# Fitting a nanobody to the small subunit of acetolactate synthase

How do you grip a surface that changes character every few residues? This site on the small subunit of acetolactate synthase runs from a positively charged helix, through a hydrophobic loop, into a strand bearing a negative glutamate. A binder has to compensate each polar group it takes away from water.

The target sequence: MKHTLSILLQNESGALMRVAGLFAARHCNIDSLTVAATRDPAVSQLTLVMHGADDTVEQIIKQTRKLVDVIEVSHPATVAP

The starting nanobody: EVQLLESGGGEVQPGGSLRLSCAASGFSVSTYDMSWYRQAPGKQREWVSTIEPSGDTEYAESVKGRFTISRDNAKNTLYLQMSSLRAEDTAVYYCAAWVYIPSRGLFRRYWGQGTLVTVKP

Structure prediction before any mutation:
Amino acid sequence: MKHTLSILLQNESGALMRVAGLFAARHCNIDSLTVAATRDPAVSQLTLVMHGADDTVEQIIKQTRKLVDVIEVSHPATVAP
Amino acid sequence: EVQLLESGGGEVQPGGSLRLSCAASGFSVSTYDMSWYRQAPGKQREWVSTIEPSGDTEYAESVKGRFTISRDNAKNTLYLQMSSLRAEDTAVYYCAAWVYIPSRGLFRRYWGQGTLVTVKP
Repeated sequence: MKHTLSILLQNESGALMRVAGLFAARHCNIDSLTVAATRDPAVSQLTLVMHGADDTVEQIIKQTRKLVDVIEVSHPATVAP
Repeated sequence: EVQLLESGGGEVQPGGSLRLSCAASGFSVSTYDMSWYRQAPGKQREWVSTIEPSGDTEYAESVKGRFTISRDNAKNTLYLQMSSLRAEDTAVYYCAAWVYIPSRGLFRRYWGQGTLVTVKP
């Protein structure tokens, strides 16, 4: 299934590569990755579209949350009503 | 508002033990992932351990078998039991939580202010 992740990330050297590395390590295909500036020059907004099983995406989200550079994470499948 | 307050840090000899506490307010410690991080002088903050709402735990390789994460839901408090402490465990220890923000549809990470653990040589 197609999943969209929204990630708020500190603008640290290598931070984007650390996020992307999690996907490579789990053999996940990234369909698109968009990086946009925010009002805070120290912070970037990532929008990442991927295909994978729900369990695989959940594992990637868990690993992403461990990265110190990551400030916020949204994902429609992980949002609790 | 979400707040996290660490305590229990101090000086200890190598091989010693300490228990760190993190009092939470504004949310229940059982609802979200709760974690410990640490930052040694001059180094990047690093992940130490996480306890999930299910009770499942995970540890960094450097602390497996020596540290135990736990929580007390009635006291709304997260713990880190540290044993067999080594000089390299000297750091400021931080409590962290990934809390769901309904108005934004996202999880945000909140940090405590830290508690210092010093393992004397």

Every structure and binding effect here comes from computation, not experiment.

Initially, the nanobody's Asp33, Glu52 and Glu58 form salt bridges with Arg65, Lys62 and Lys66 of the target helix, respectively. Its third binding loop, CDR3, pairs backbone to backbone with target Ile71 and Val73. Each mutant is made from, and compared with, the best design so far, called the incumbent. Below, residues numbered 62 to 81 are the target's, and all others are the nanobody's.

## Arg104Ser and Phe107Arg

With Arg104Ser and Phe107Arg, both in CDR3, predicted affinity decreases sharply. Arg104 forms a salt bridge with target Glu72, and Phe107 rests against Arg65 and Thr78. The mutant cannot be placed reliably. Repulsion between Arg107 and Arg65 is plausible, but either edit could be responsible.

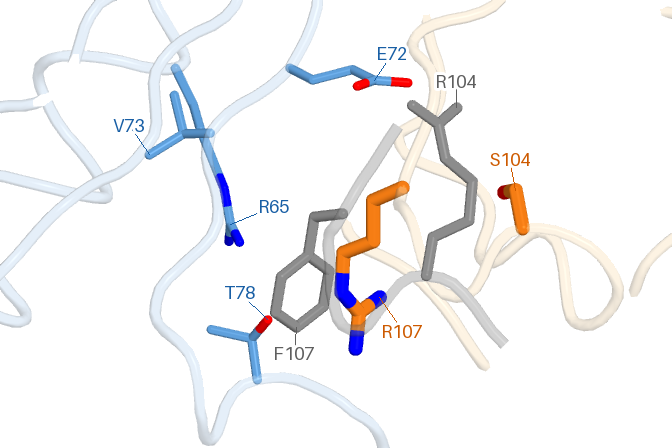
Arg104Ser and Phe107Arg, with old side chains in gray, new ones in orange, and target Arg65, Glu72, Val73 and Thr78 in blue. These views use one predicted model apiece and draw its polar contacts as dashes; a bond that most other predictions lack is treated as absent in the text.

## Tyr100Lys and Arg109Glu

The Tyr100Lys and Arg109Glu mutant is expected to be a much weaker binder. In the incumbent's CDR3, Tyr100 touches target Ala80, while Arg109 hydrogen-bonds to the backbone of Arg65, Leu67, Val68 and Val70. No convincing complex emerges, perhaps partly because a glutamate side chain cannot donate those bonds.

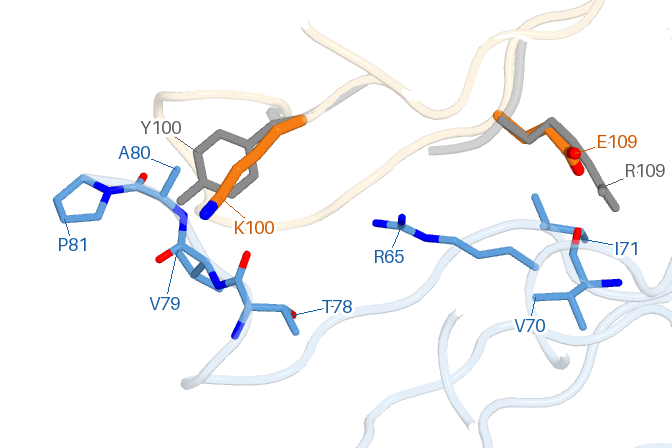
Tyr100Lys and Arg109Glu, overlaid on the earlier pose near target Arg65, Val70 and Ala80.

## Arg108Asn

Arg108Asn decreases predicted affinity. This CDR3 arginine lies along target Glu72 and pairs with its charge, whereas the shorter, neutral asparagine only grazes Ile71 and Glu72. Neighboring contacts disappear too, including Arg109's backbone bond to Ile71, suggesting that Arg108 steadies the loop against the strand.

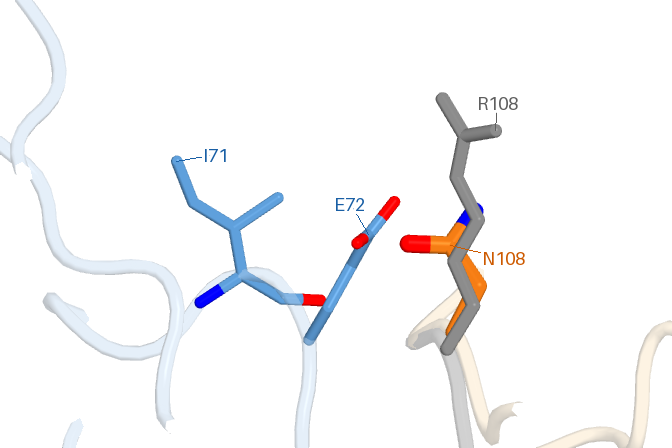
Arg108Asn beside target Ile71 and Glu72.

## Arg109Val

Arg109Val leaves predicted affinity about the same. Valine gives up arginine's side-chain hydrogen bonds, but keeps the backbone bond to target Ile71 and nestles against that residue. CDR3 also trades contacts with Ser74, Thr78 and Ala80 for new ones with His75, which may compensate. Arg109 stays.

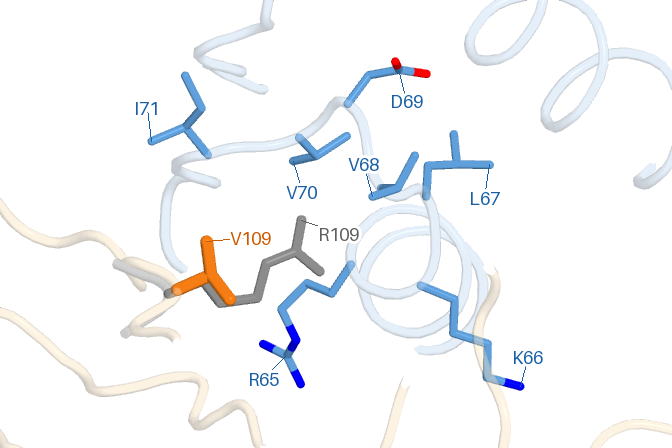
Arg109Val with the target stretch from Arg65 to Ile71.

## Phe107Tyr

Phe107Tyr makes little difference to predicted affinity. The ring still leans on target Arg65 and the backbone still bonds to Val73, although the Thr78 contact goes. The added hydroxyl appears to offer nothing, and the edit is not kept.

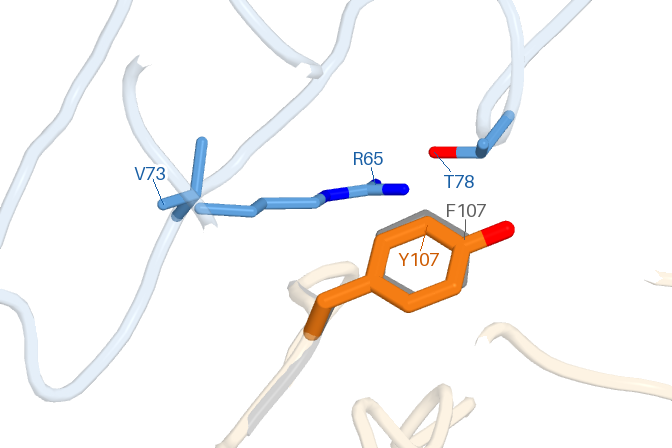
Phe107Tyr near target Arg65, Val73 and Thr78.

## Phe107Tyr and Arg109Leu

Combining Phe107Tyr with Arg109Leu greatly decreases predicted affinity, leaving no dependable bound structure. Since tyrosine alone is tolerated, suspicion falls on leucine or the combination. Losing arginine's bonds to the target loop cannot be the whole explanation, because valine loses them too; leucine's shape may matter.

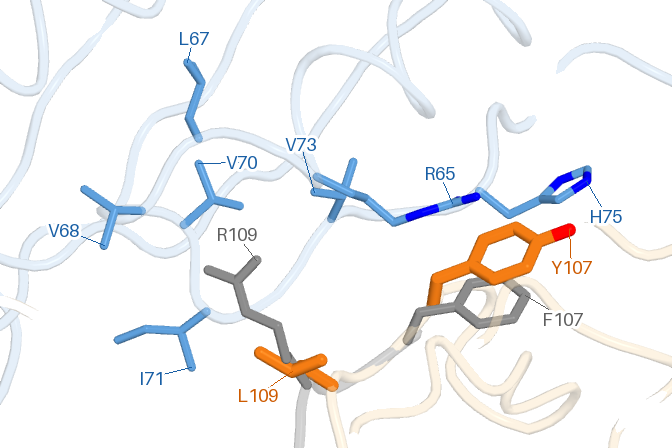
Phe107Tyr and Arg109Leu with target Arg65, Val68, Ile71 and Val73.

## Phe107Glu

With Phe107Glu, predicted affinity increases. Where the ring simply rests on target Arg65, glutamate forms a salt bridge, and the backbone bond to Val73 survives. Matching the charge apparently outweighs the lost packing, including Tyr100's contact with Ala80. This mutant becomes the incumbent.

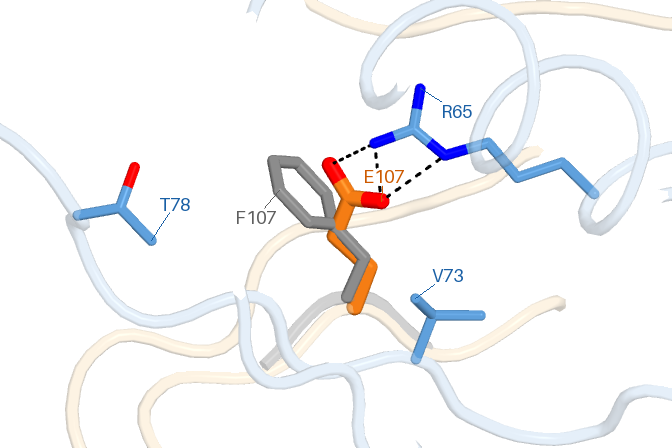
Phe107Glu beside target Arg65, Val73 and Thr78.

## Arg104Gln and Arg108Ser

Arg104Gln and Arg108Ser together are expected to give a far weaker binder. Both salt bridges to target Glu72 vanish: Gln104 hardly reaches it, and Ser108 offers a hydrogen bond instead. Leu106 also loses contact with Glu72 and Ser74. Neutral polar groups seem a poor substitute for positive charge here.

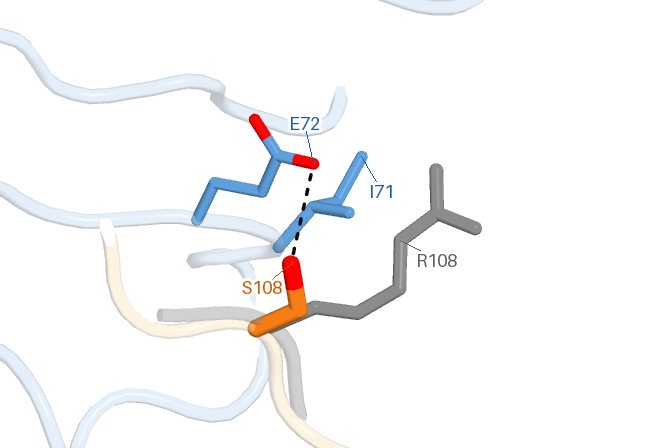
Arg108Ser next to target Ile71 and Glu72.

## Arg104Tyr and Arg108Tyr

Arg104Tyr with Arg108Tyr causes a large decrease in predicted affinity. Tyrosines supply bulk but cannot replace the arginines' salt bridges to target Glu72. That again points to charge, though the mutant's placement is too uncertain to inspect.

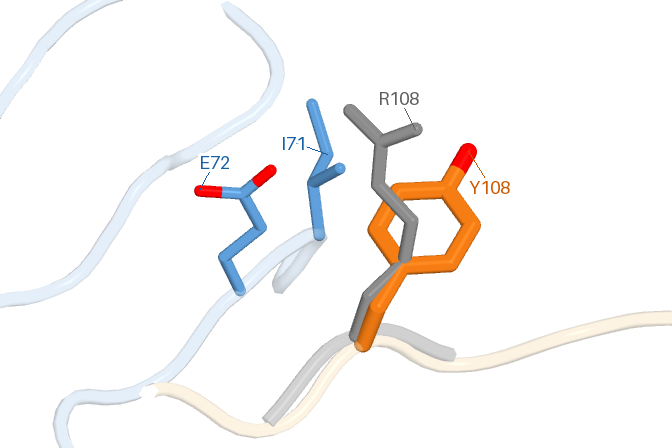
Arg108Tyr with target Ile71 and Glu72.

## Asp33Gln

After Asp33Gln, in the first binding loop (CDR1), predicted affinity is essentially unchanged. In this incumbent, Asp33 only brushes target Arg65, which pairs with Glu107, so there may be little to lose. The longer glutamine lies against Arg65 without clear benefit, and Asp33 stays.

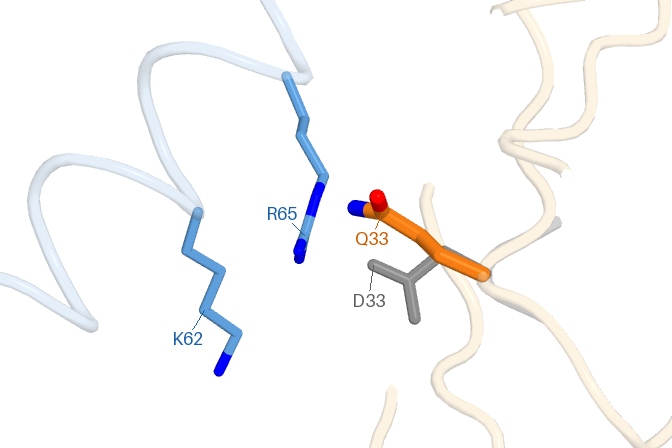
Asp33Gln near target Lys62 and Arg65.

## Trp98Phe and Arg109Lys

The mutant carrying Trp98Phe and Arg109Lys, both in CDR3, is expected to be a stronger binder and becomes the incumbent. Phenylalanine still covers target Arg65, Glu72 and Val73, but lacks tryptophan's hydrogen bond to the Arg65 backbone and its contacts with Val70 and Ile71. Lysine keeps bonds to the backbone of Leu67, Val70 and Ile71, dropping those to Arg65 and Val68. These sparser contacts do not explain the gain, and neither edit can be credited alone.

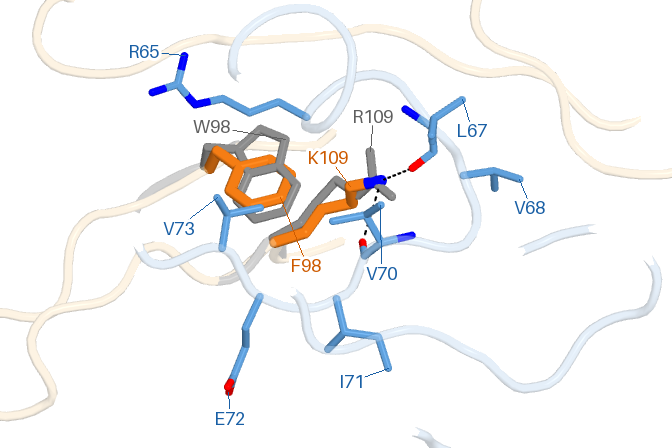
Trp98Phe and Arg109Lys among target Arg65, Leu67, Val70, Glu72 and Val73.

## Glu107Phe and Lys109Phe

Glu107Phe plus Lys109Phe sends predicted affinity steeply down, and no reliable complex is found. The rings can supply neither Glu107's salt bridge to target Arg65 nor Lys109's side-chain bonds to the loop backbone. Both losses may contribute.

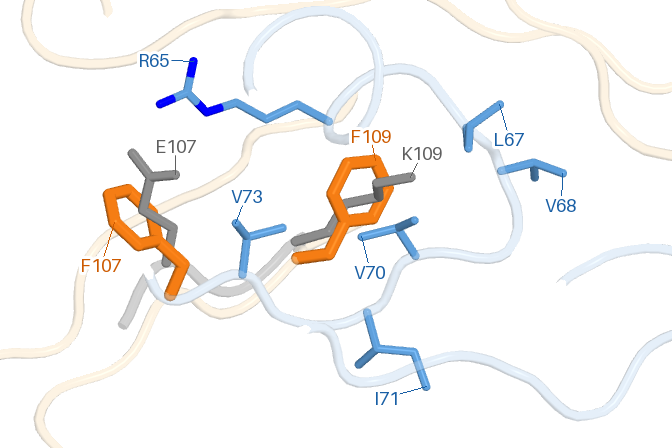
Glu107Phe and Lys109Phe, overlaid on the earlier pose near target Arg65, Leu67, Val70 and Val73.

## Asp33Gln and Phe98Ser

When Asp33Gln accompanies Phe98Ser, predicted affinity decreases. Gln33 exchanges a salt bridge with target Arg65 for packing and a bond to the Lys62 backbone, while Glu52 loses its salt bridge to Lys62. Ser98 still touches Arg65 but no longer reaches Glu72 or Val73. The missing ring is the likelier cause, since Asp33Gln alone is neutral in the previous incumbent.

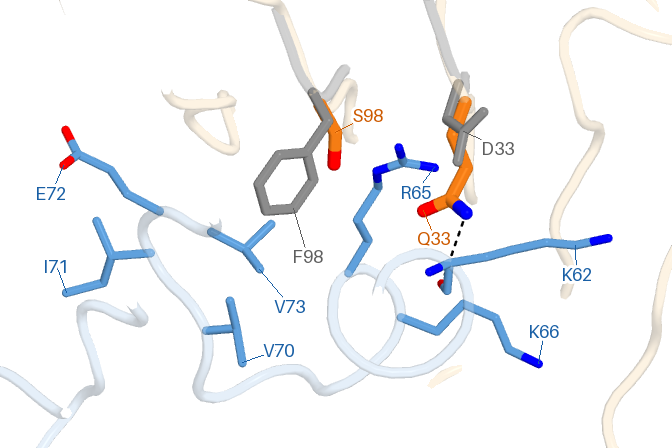
Asp33Gln and Phe98Ser with target Lys62, Arg65, Glu72 and Val73.

## Lys109Tyr

Lys109Tyr is expected to make a much weaker binder, with no trustworthy bound arrangement. Lysine's slender chain reaches the backbone of target Leu67 and Val70. Given that small valine is tolerated in the starting design, tyrosine's rigid bulk is a likelier problem than lost charge alone.

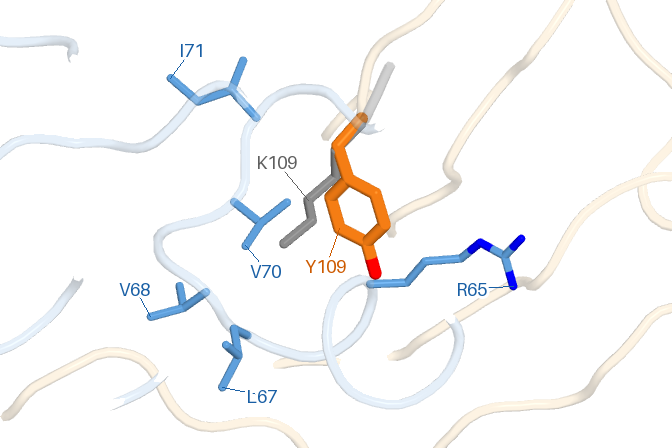
Lys109Tyr, overlaid on the earlier pose beside target Leu67, Val68 and Val70.

## Glu52Asp and Glu107Leu

Pairing Glu52Asp, in the second binding loop, with Glu107Leu decreases predicted affinity substantially. The shorter Asp52 keeps the salt bridge to target Lys62 but stops packing against it. Leu107 touches Arg65, Val73 and His75 and retains its backbone bond, yet cannot pair with Arg65's charge. That loss may matter most, though the edits are not separated.

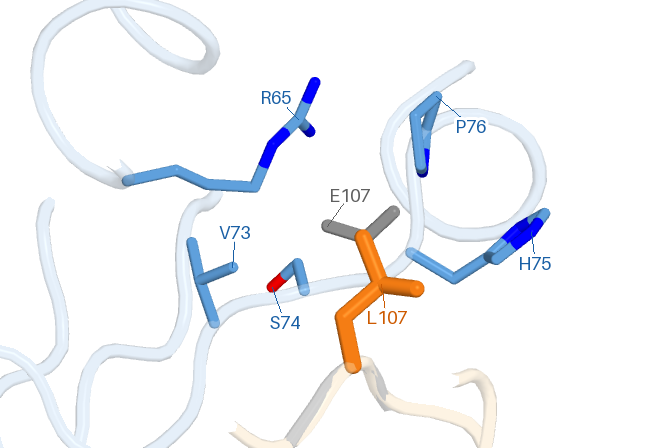
Glu107Leu near target Arg65, Val73 and His75.

## Glu107Val and Arg108Tyr

With Glu107Val and Arg108Tyr, a far weaker binder is expected, and its position on the target is unresolved. The edits remove the charges that pair with target Arg65 and Glu72, plausibly loosening CDR3 from helix and strand at once.

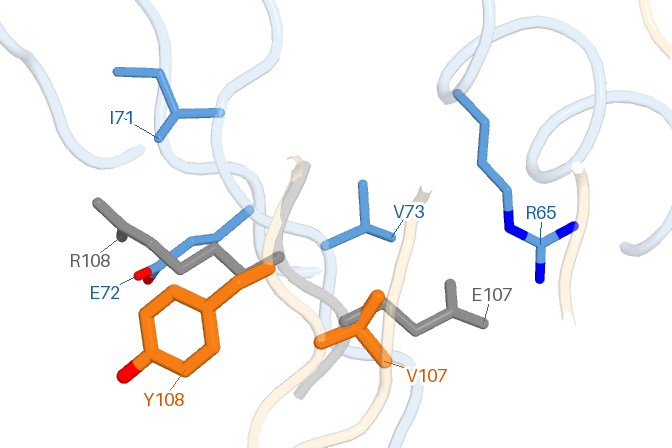
Glu107Val and Arg108Tyr, overlaid on the earlier pose near target Arg65 and Glu72.

## Asp33Gln and Arg104Lys

Asp33Gln together with Arg104Lys increases predicted affinity, and both are kept. Gln33 again lies against target Arg65 and bonds to the Lys62 backbone, while Lys104 makes no lasting contact. The salt bridges from positions 33, 52 and 104 to Arg65, Lys62 and Glu72 all go. In return, Phe98 reaches Ile71 and Lys109 bonds to the Val68 backbone. CDR3 may sit more snugly, but which edit helps is unclear.

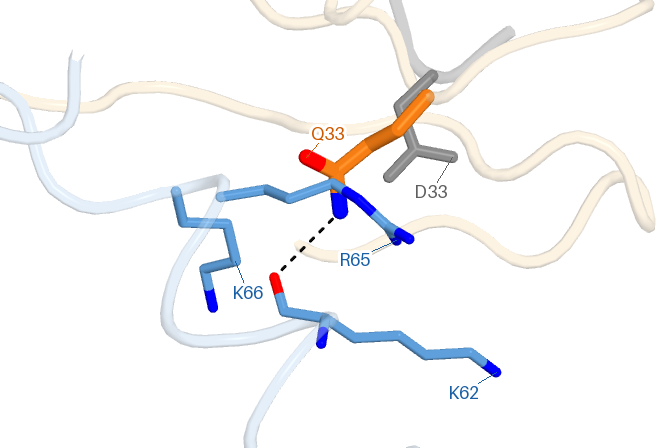
Asp33Gln beside target Lys62, Arg65 and Lys66.

## Asp33Gln, Trp98Phe, Arg104Lys, Phe107Glu and Arg109Lys together

The best design carries these five edits and is expected to be a far stronger binder than the starting nanobody, with a confidently modelled interface.

Its sequence: EVQLLESGGGEVQPGGSLRLSCAASGFSVSTYQMSWYRQAPGKQREWVSTIEPSGDTEYAESVKGRFTISRDNAKNTLYLQMSSLRAEDTAVYYCAAFVYIPSKGLERKYWGQGTLVTVKP

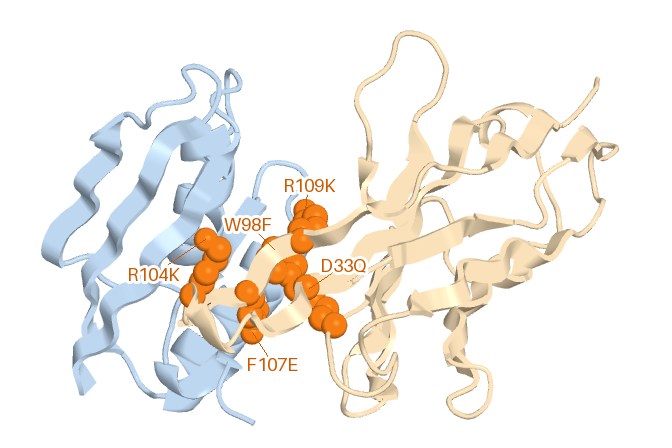
The whole final complex, with the target pale blue, the nanobody pale orange and the changed side chains as orange spheres.

## What this target wants

The predictions favor a CDR3 whose backbone pairs with target Ile71 and Val73 while presenting adjacent, opposite charges: glutamate at 107 for Arg65 and arginine at 108 for Glu72. They also favor an aromatic ring at 98, spanning helix and strand, and a slender hydrogen-bond donor such as lysine at 109, although valine is tolerated in the starting design.

Gln33 and Lys104 are favored as a pair, so not every salt bridge needs preserving. The unedited Tyr37, Arg45, Trp47 and Glu58 complete the modelled interface around target Lys66 and Val68.

The predictions argue against neutralizing position 108 or putting a ring at 109. Less directly, through paired edits, they also discourage shrinking 98 to serine and replacing Glu107 with a hydrophobic side chain.